Q: What is the starting design, and how does it sit on its target?

A: It is a 93-residue minibinder against a DUF2513 domain-containing protein from Aeromonas, and it has no reliable placement there. All structures and binding effects discussed here are computed, not measured.

Target: MKRDWDIIRELLIQIESLENPDEGLSLDGFDCPDEKTAAVISYHMDLLIQRGFVKGSLLSTTFGSSVDSPTDFLVHSLTWSGHEFLDAIRSDTIWNKTKEILASKSVDLSFEAIKAVAPMAMNLVLGATGFS

Starting binder: GNVRVTPYPEGFIEIEAIETFEFKGEKHEIPINIKIFPKSNKVVVKIALWKKDKNGKLRFKPDKILQKVFKIEDIDEEKIEEKIEELAKELLQ

Predicted starting complex, target first:
Amino acid sequence: MKRDWDIIRELLIQIESLENPDEGLSLDGFDCPDEKTAAVISYHMDLLIQRGFVKGSLLSTTFGSSVDSPTDFLVHSLTWSGHEFLDAIRSDTIWNKTKEILASKSVDLSFEAIKAVAPMAMNLVLGATGFS
Amino acid sequence: GNVRVTPYPEGFIEIEAIETFEFKGEKHEIPINIKIFPKSNKVVVKIALWKKDKNGKLRFKPDKILQKVFKIEDIDEEKIEEKIEELAKELLQ
């Protein structure tokens, strides 16, 4: 399964917005129409925990699971690094410009590439709006 | 039996069980999930209804989930069982 950076960004936004971090967020907090959607969310959440952007754990998946259900999780908050990454790309305008710049250079999306380009994307957007 | 207890590095404990409830003369097996958060003084009880589809298979996700949050000092084993029975009756409506 390939990383989907739009899903990564959306997950980080959703975790930042949690009102009750102690109770956290699990698969049942997502509107998943099918098992494939739940598997995509689980995959990306696992990567965000491994990367150290999200405080949370994978669960031992007995509650809320069915045969062939994806691994469930409980996530509580963004880490400091998770916040810094999201801050760089929270704006739809900057995020879309970041993706545009990387695509024009035939550079694959990565945390490193996005972090390197997002400041340039912001400067271009600010210059285009006359904010200099 | 049917009870599993799992501690997590964040410091919460997950308790998982399947309990049988009799409702309107029928027996129902209801999965129960209890998470205990000592640091925040909370107990979260979730119960779920899993219905089978027309082919006799469980659905991808539960048809209904109910939950209740308590403070640890406000609840004991007897009170938890009473609240789970109340939630199970609501779930089976």

Q: What does E10V+K35N+K46Q do?

A: This variant is expected to be a weaker binder. It removes charges from the binder's loop position 10 and strand positions 35 and 46. Neither design docks convincingly, so contacts cannot explain the difference.

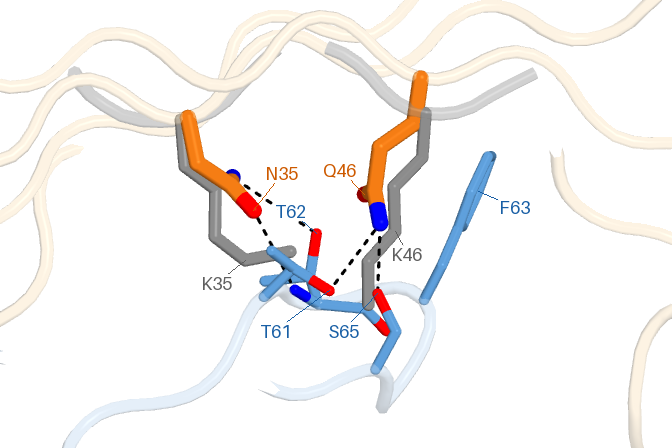
K46Q and K35N near target Thr61, Phe63 and Ser65, with the old binder laid onto the new pose (old side chains gray, new orange, target blue). These views use one predicted model apiece and draw its polar contacts as dashes; some don't hold up in repeat predictions, and the text doesn't count them.

Q: And W50R?

A: Predicted binding is stronger, and this becomes the reference. The binder now has a credible pose, with its loop residue Arg50 grazing the target's Thr62 to Ser65 and Val67. A flexible, polar side chain may suit that loop better than bulky tryptophan.

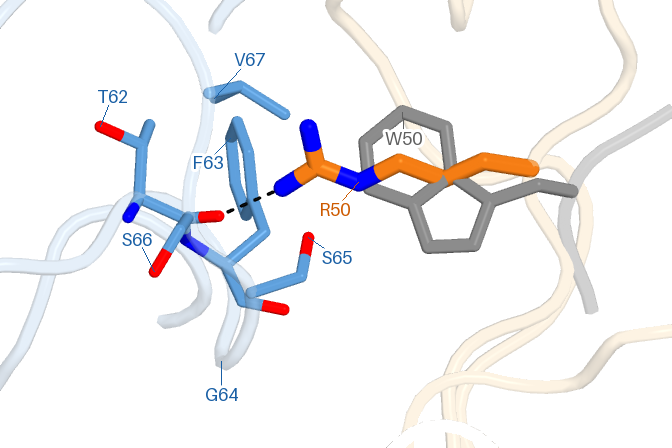
W50R beside target Thr62 to Val67.

Q: How does E10R+F37N+S40V fare?

A: It is strongly disfavored by the calculation, and the pose becomes uncertain. In the reference, binder Glu10 hydrogen-bonds to target Ser57, Phe37 rests on target Leu74, and Ser40 lies against target Asp22. Charge reversal, loss of the aromatic ring or loss of the hydroxyl could each contribute.

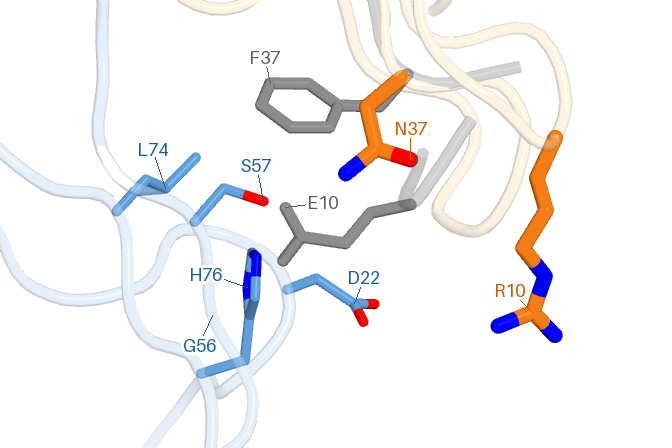
E10R and F37N laid onto the earlier pose, near target Ser57, Leu74 and His76.

Q: What about K42H+R50G?

A: The pair is predicted to be very damaging, leaving no dependable pose. Binder Lys42 makes a salt bridge to target Glu23, which mostly neutral histidine would struggle to keep, and glycine removes the Arg50 side chain. Either loss may matter.

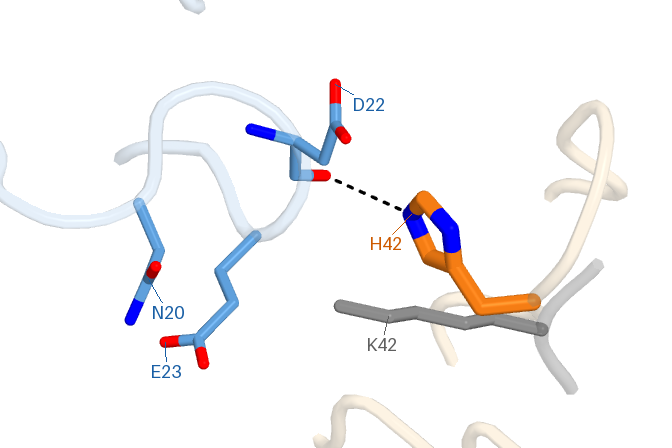
K42H near target Asn20, Asp22 and Glu23.

Q: What happens with S40K alone?

A: Predicted binding is weaker. Binder Ser40 sits in a loop against target Asp22, so lysine might seem complementary, yet the variant cannot be placed with confidence.

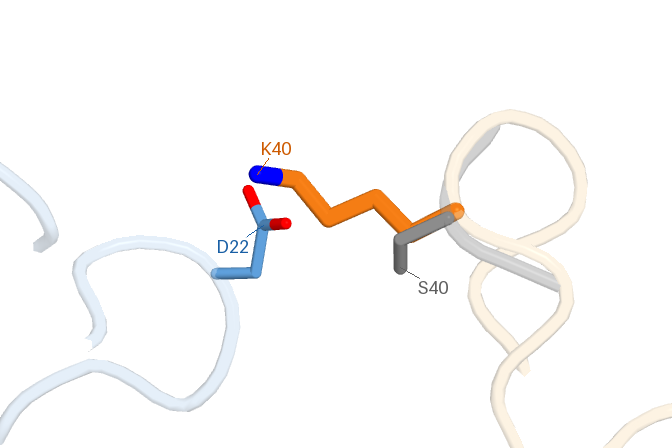
S40K laid onto the earlier pose, beside target Asp22.

Q: And Q67K?

A: It is expected to be a much stronger binder and becomes the reference. On the binder's fifth strand, Gln67 has no lasting contact, whereas Lys67 forms a salt bridge with target Glu23. That charge pairing plausibly anchors the sheet. Binder Lys42 also settles against target Asp22, and binder Glu16 shifts its hydrogen bond from target Ser60 to Thr61.

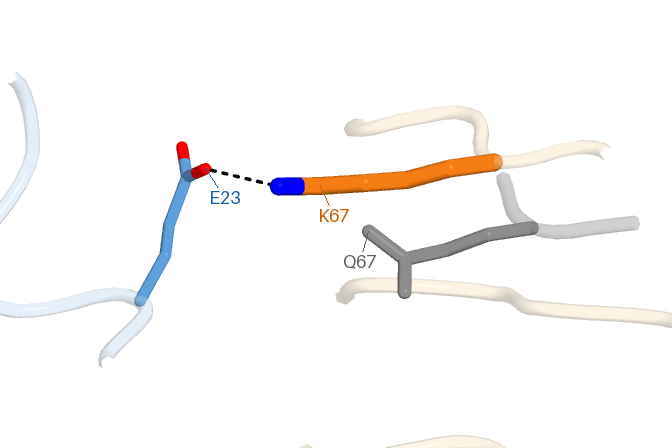
Q67K beside target Glu23.

Q: What does S40K do with Lys67 present?

A: The calculation disfavors it heavily. Binder Lys40 only brushes target Asp22 and His76, while neighboring Lys42 loses its packing and salt bridge with Asp22. The added lysine may disturb a site that is already served.

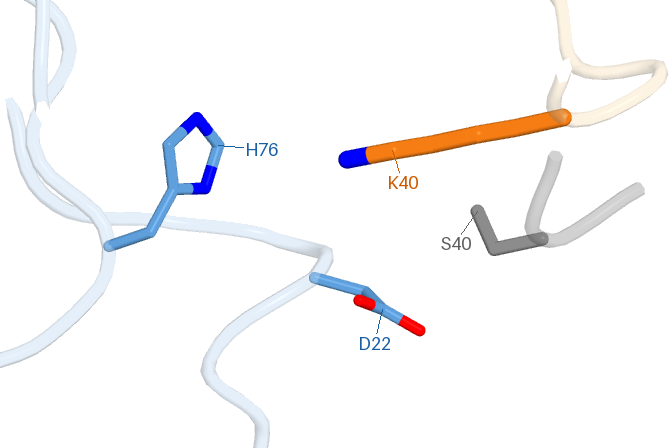
S40K near target Asp22 and His76.

Q: And K35F+S40K?

A: Predicted binding is much weaker. Binder Phe35 reaches target Leu59 as well as the Leu74 that Lys35 touches. However, Lys40 has no stable partner, and binder Glu10 and Glu16 lose hydrogen bonds to target His76 and Thr61. Given its effect alone, S40K is the likelier cause.

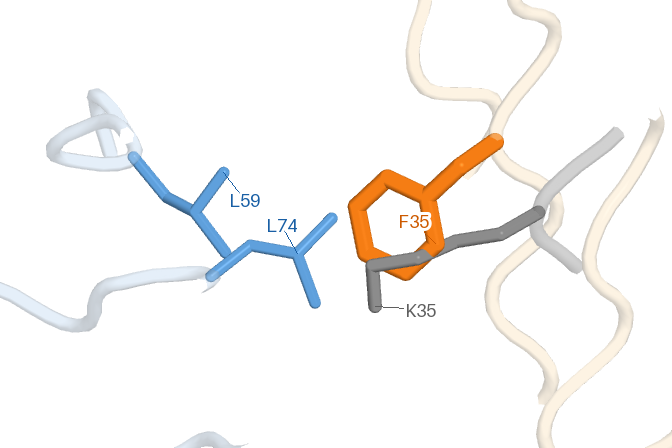
K35F beside target Leu59 and Leu74.

Q: How about R4Q+K46E+K61R?

A: This is predicted to be highly damaging, with no trustworthy pose. In the reference, binder Arg4 lies on target Thr61, while Lys46 and Lys61 form salt bridges with target Asp28 and Asp31, respectively. Glu46 would probably repel Asp28, though that swap is not isolated.

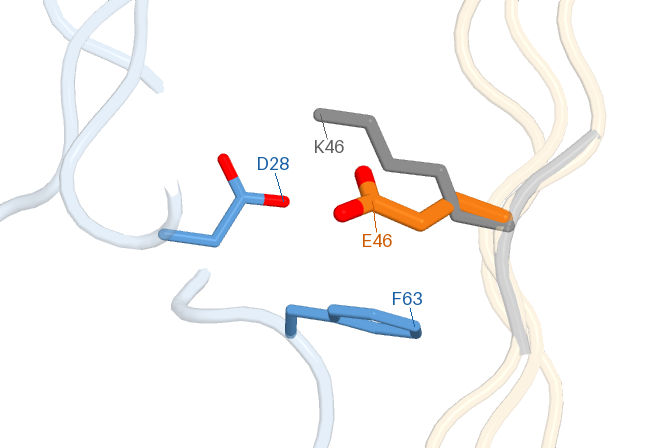
K46E laid onto the earlier pose, near target Asp28 and Phe63.

Q: What comes of E10D+N33Q+K35F?

A: The calculation favors it, making it the reference. The binder's shorter Asp10 keeps the hydrogen bond to target Ser57 but gives up His76, and Gln33 lies on target Phe63 as Asn33 does. Phe35 covers target Leu59 and Leu74, a hydrophobic patch that plausibly prefers a ring to lysine. The three swaps share the credit.

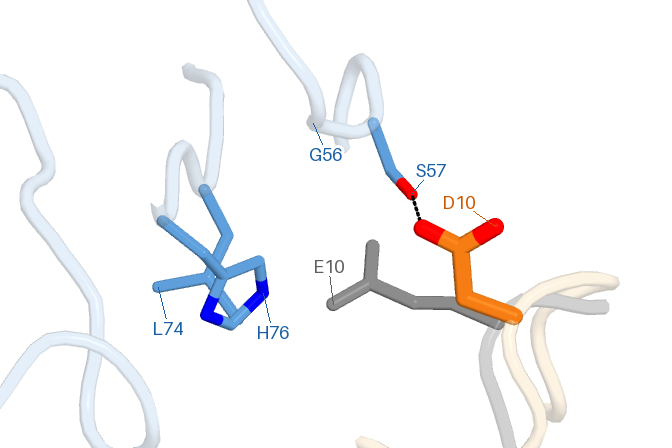
E10D near target Gly56, Ser57, Leu74 and His76.

Q: And S40K on this reference?

A: It is expected to be a weaker binder. Binder Lys40 replaces serine's hydrogen bond to target Asp22 with a salt bridge, but Lys42 loses its bridge to target Glu23, and Phe37 shifts from Glu23 to target His76. The new pairing seems not to repay that rearrangement.

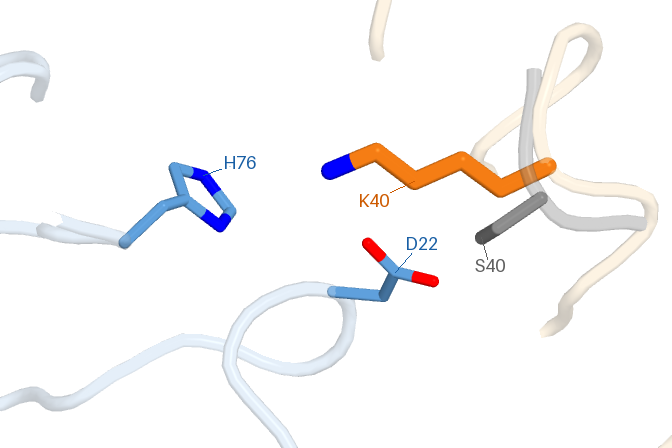
S40K beside target Asp22 and His76.

Q: What does E16N+I18V do?

A: These second-strand swaps are predicted to be advantageous and are carried forward. Binder Glu16 only skims the target's loop around Thr61, whereas Asn16 packs against Thr61 and hydrogen-bonds to it. A short, neutral amide may fit better there. Binder position 18 has no regular contact before or after, though an indirect effect is possible.

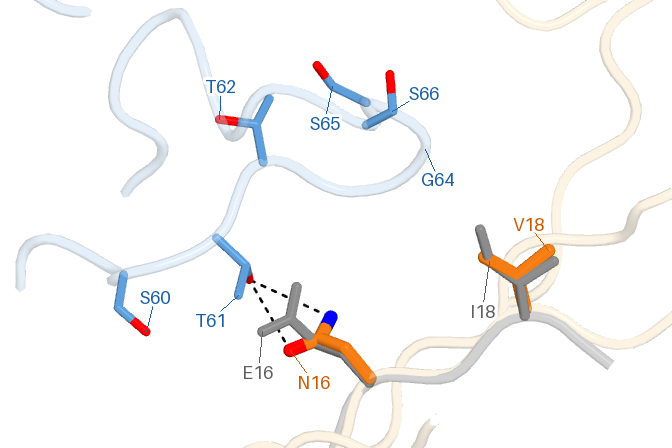
E16N and I18V near target Ser60, Thr61, Thr62 and Gly64.

Q: What about T20E+K39E+S40K?

A: Predicted binding is far weaker. Binder positions 20 and 39 stay clear of the target. Lys40 bridges to target Asp22, but binder Lys42 and Arg4 lose their bridges to target Glu23 and Asp68. Extra negative charge may also be unwelcome near this acidic surface.

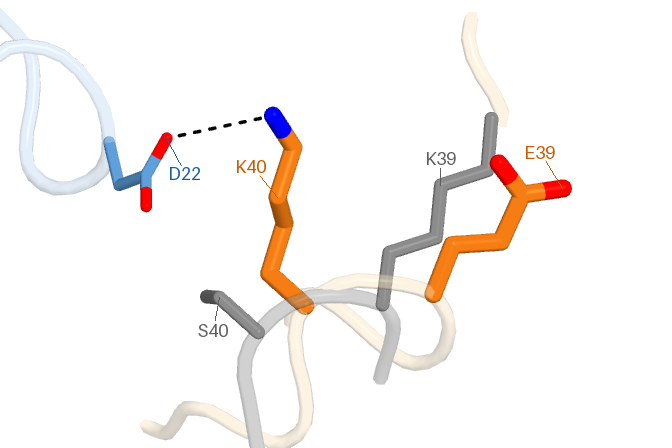
S40K and K39E near target Asp22.

Q: And P9E+V69A+F70Y?

A: The calculation disfavors this variant. Binder Ala69 sits against target Glu23, which Val69 only grazes, while positions 9 and 70 make no consistent contact either way. On the binder's first strand, Arg4 loses target Thr61 and Asp68, and Thr6 loses target Ser60. Removing the nearby proline might loosen that strand.

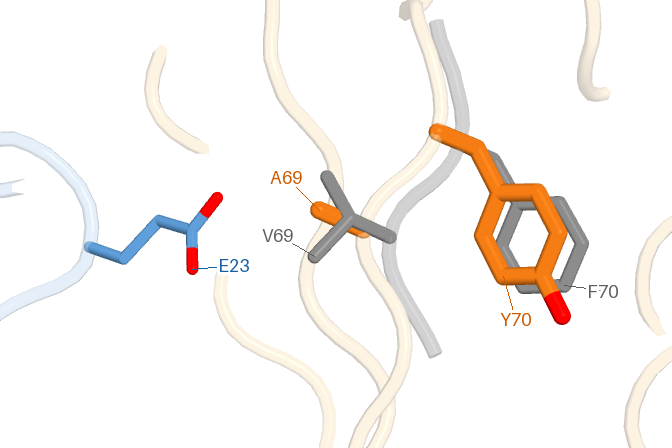
V69A and F70Y near target Glu23.

Q: How does Y8T+D10L+K42M fare?

A: It is expected to be a much weaker binder. Binder Tyr8 packs against target Leu59 and hydrogen-bonds to Ser60, whereas Thr8 only brushes target Ser57. Leu10 and Met42 still pack, but forfeit the hydrogen bond to Ser57 and the salt bridges to target Asp22 and Glu23, respectively. Binder Arg4 and Thr6 also lose contacts, so the cost probably has several sources.

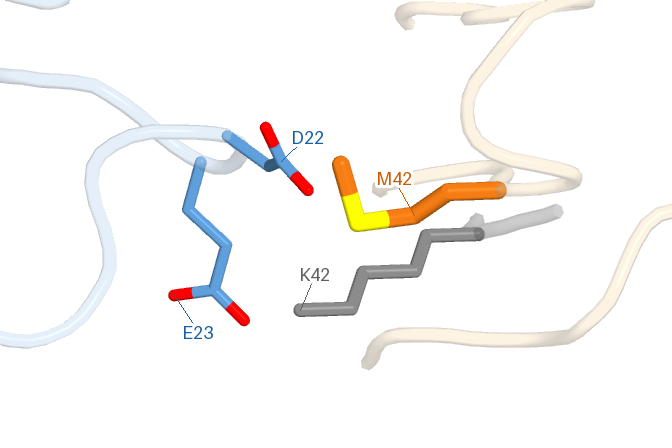
K42M beside target Asp22 and Glu23.

Q: And S40K+K42L+V69A?

A: It is predicted to be tolerated, with about the same binding, so the reference stays. Binder Leu42 packs against target Asp22 and Glu23 without salt bridges, Lys40 takes over the bridge to Asp22, and Ala69 meets Glu23. Perhaps Lys40 is acceptable once Lys42 is gone, although V69A could contribute.

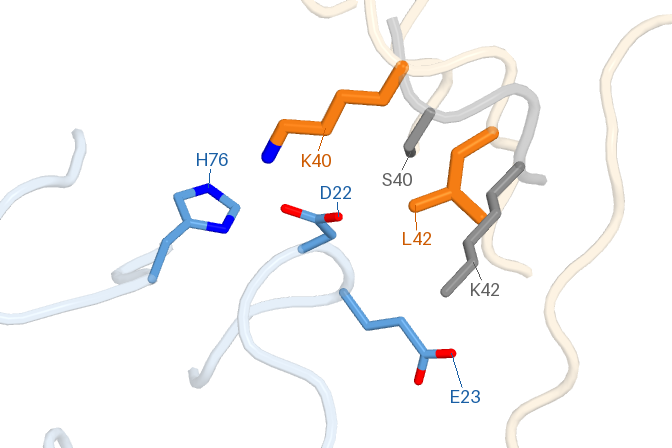
K42L and S40K near target Asp22, Glu23 and His76.

Q: Which design is best overall?

A: The one carrying E10D+E16N+I18V+N33Q+K35F+W50R+Q67K. Its predicted binding is far stronger than the start's, and its interface is modelled with confidence.

Final binder: GNVRVTPYPDGFIEINAVETFEFKGEKHEIPIQIFIFPKSNKVVVKIALRKKDKNGKLRFKPDKILKKVFKIEDIDEEKIEEKIEELAKELLQ

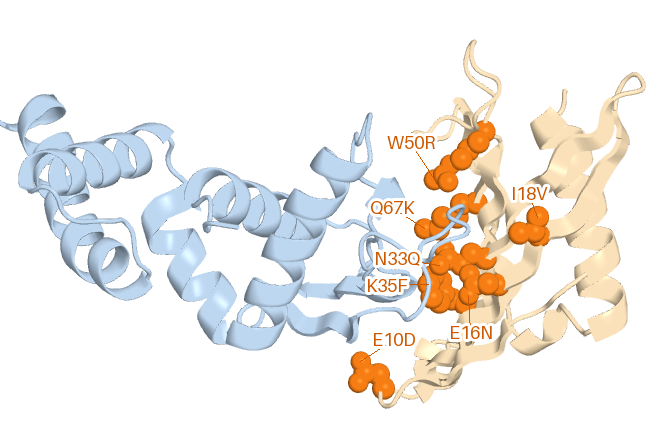
The final complex, with the target pale blue, the binder pale orange and side chains that differ from the start as orange spheres.

Q: What does this target want from a binder?

A: The predictions favor positive side chains facing its acids: binder Lys42 at Asp22 and Glu23, Lys67 at Glu23, Lys46 at Asp28, Lys61 at Asp31 and Arg4 at Asp68. They favor binder aromatics at 8, 12, 35 and 37 over the target's Leu59 and Leu74 patch, with binder Phe60 near target Ala38 and Pro70.

The target's Ser57 to Gly64 stretch takes hydrogen bonds from binder Thr6, Tyr8, Asp10, Glu14, Asn16 and Arg50. Among the retained swaps, only Arg50 and Lys67 have individual support.

The predictions favor keeping serine at binder position 40 and avoiding lysine there while Lys42 is present. They also count against combinations that strip the interface aromatics or reverse the charges facing the target's acids.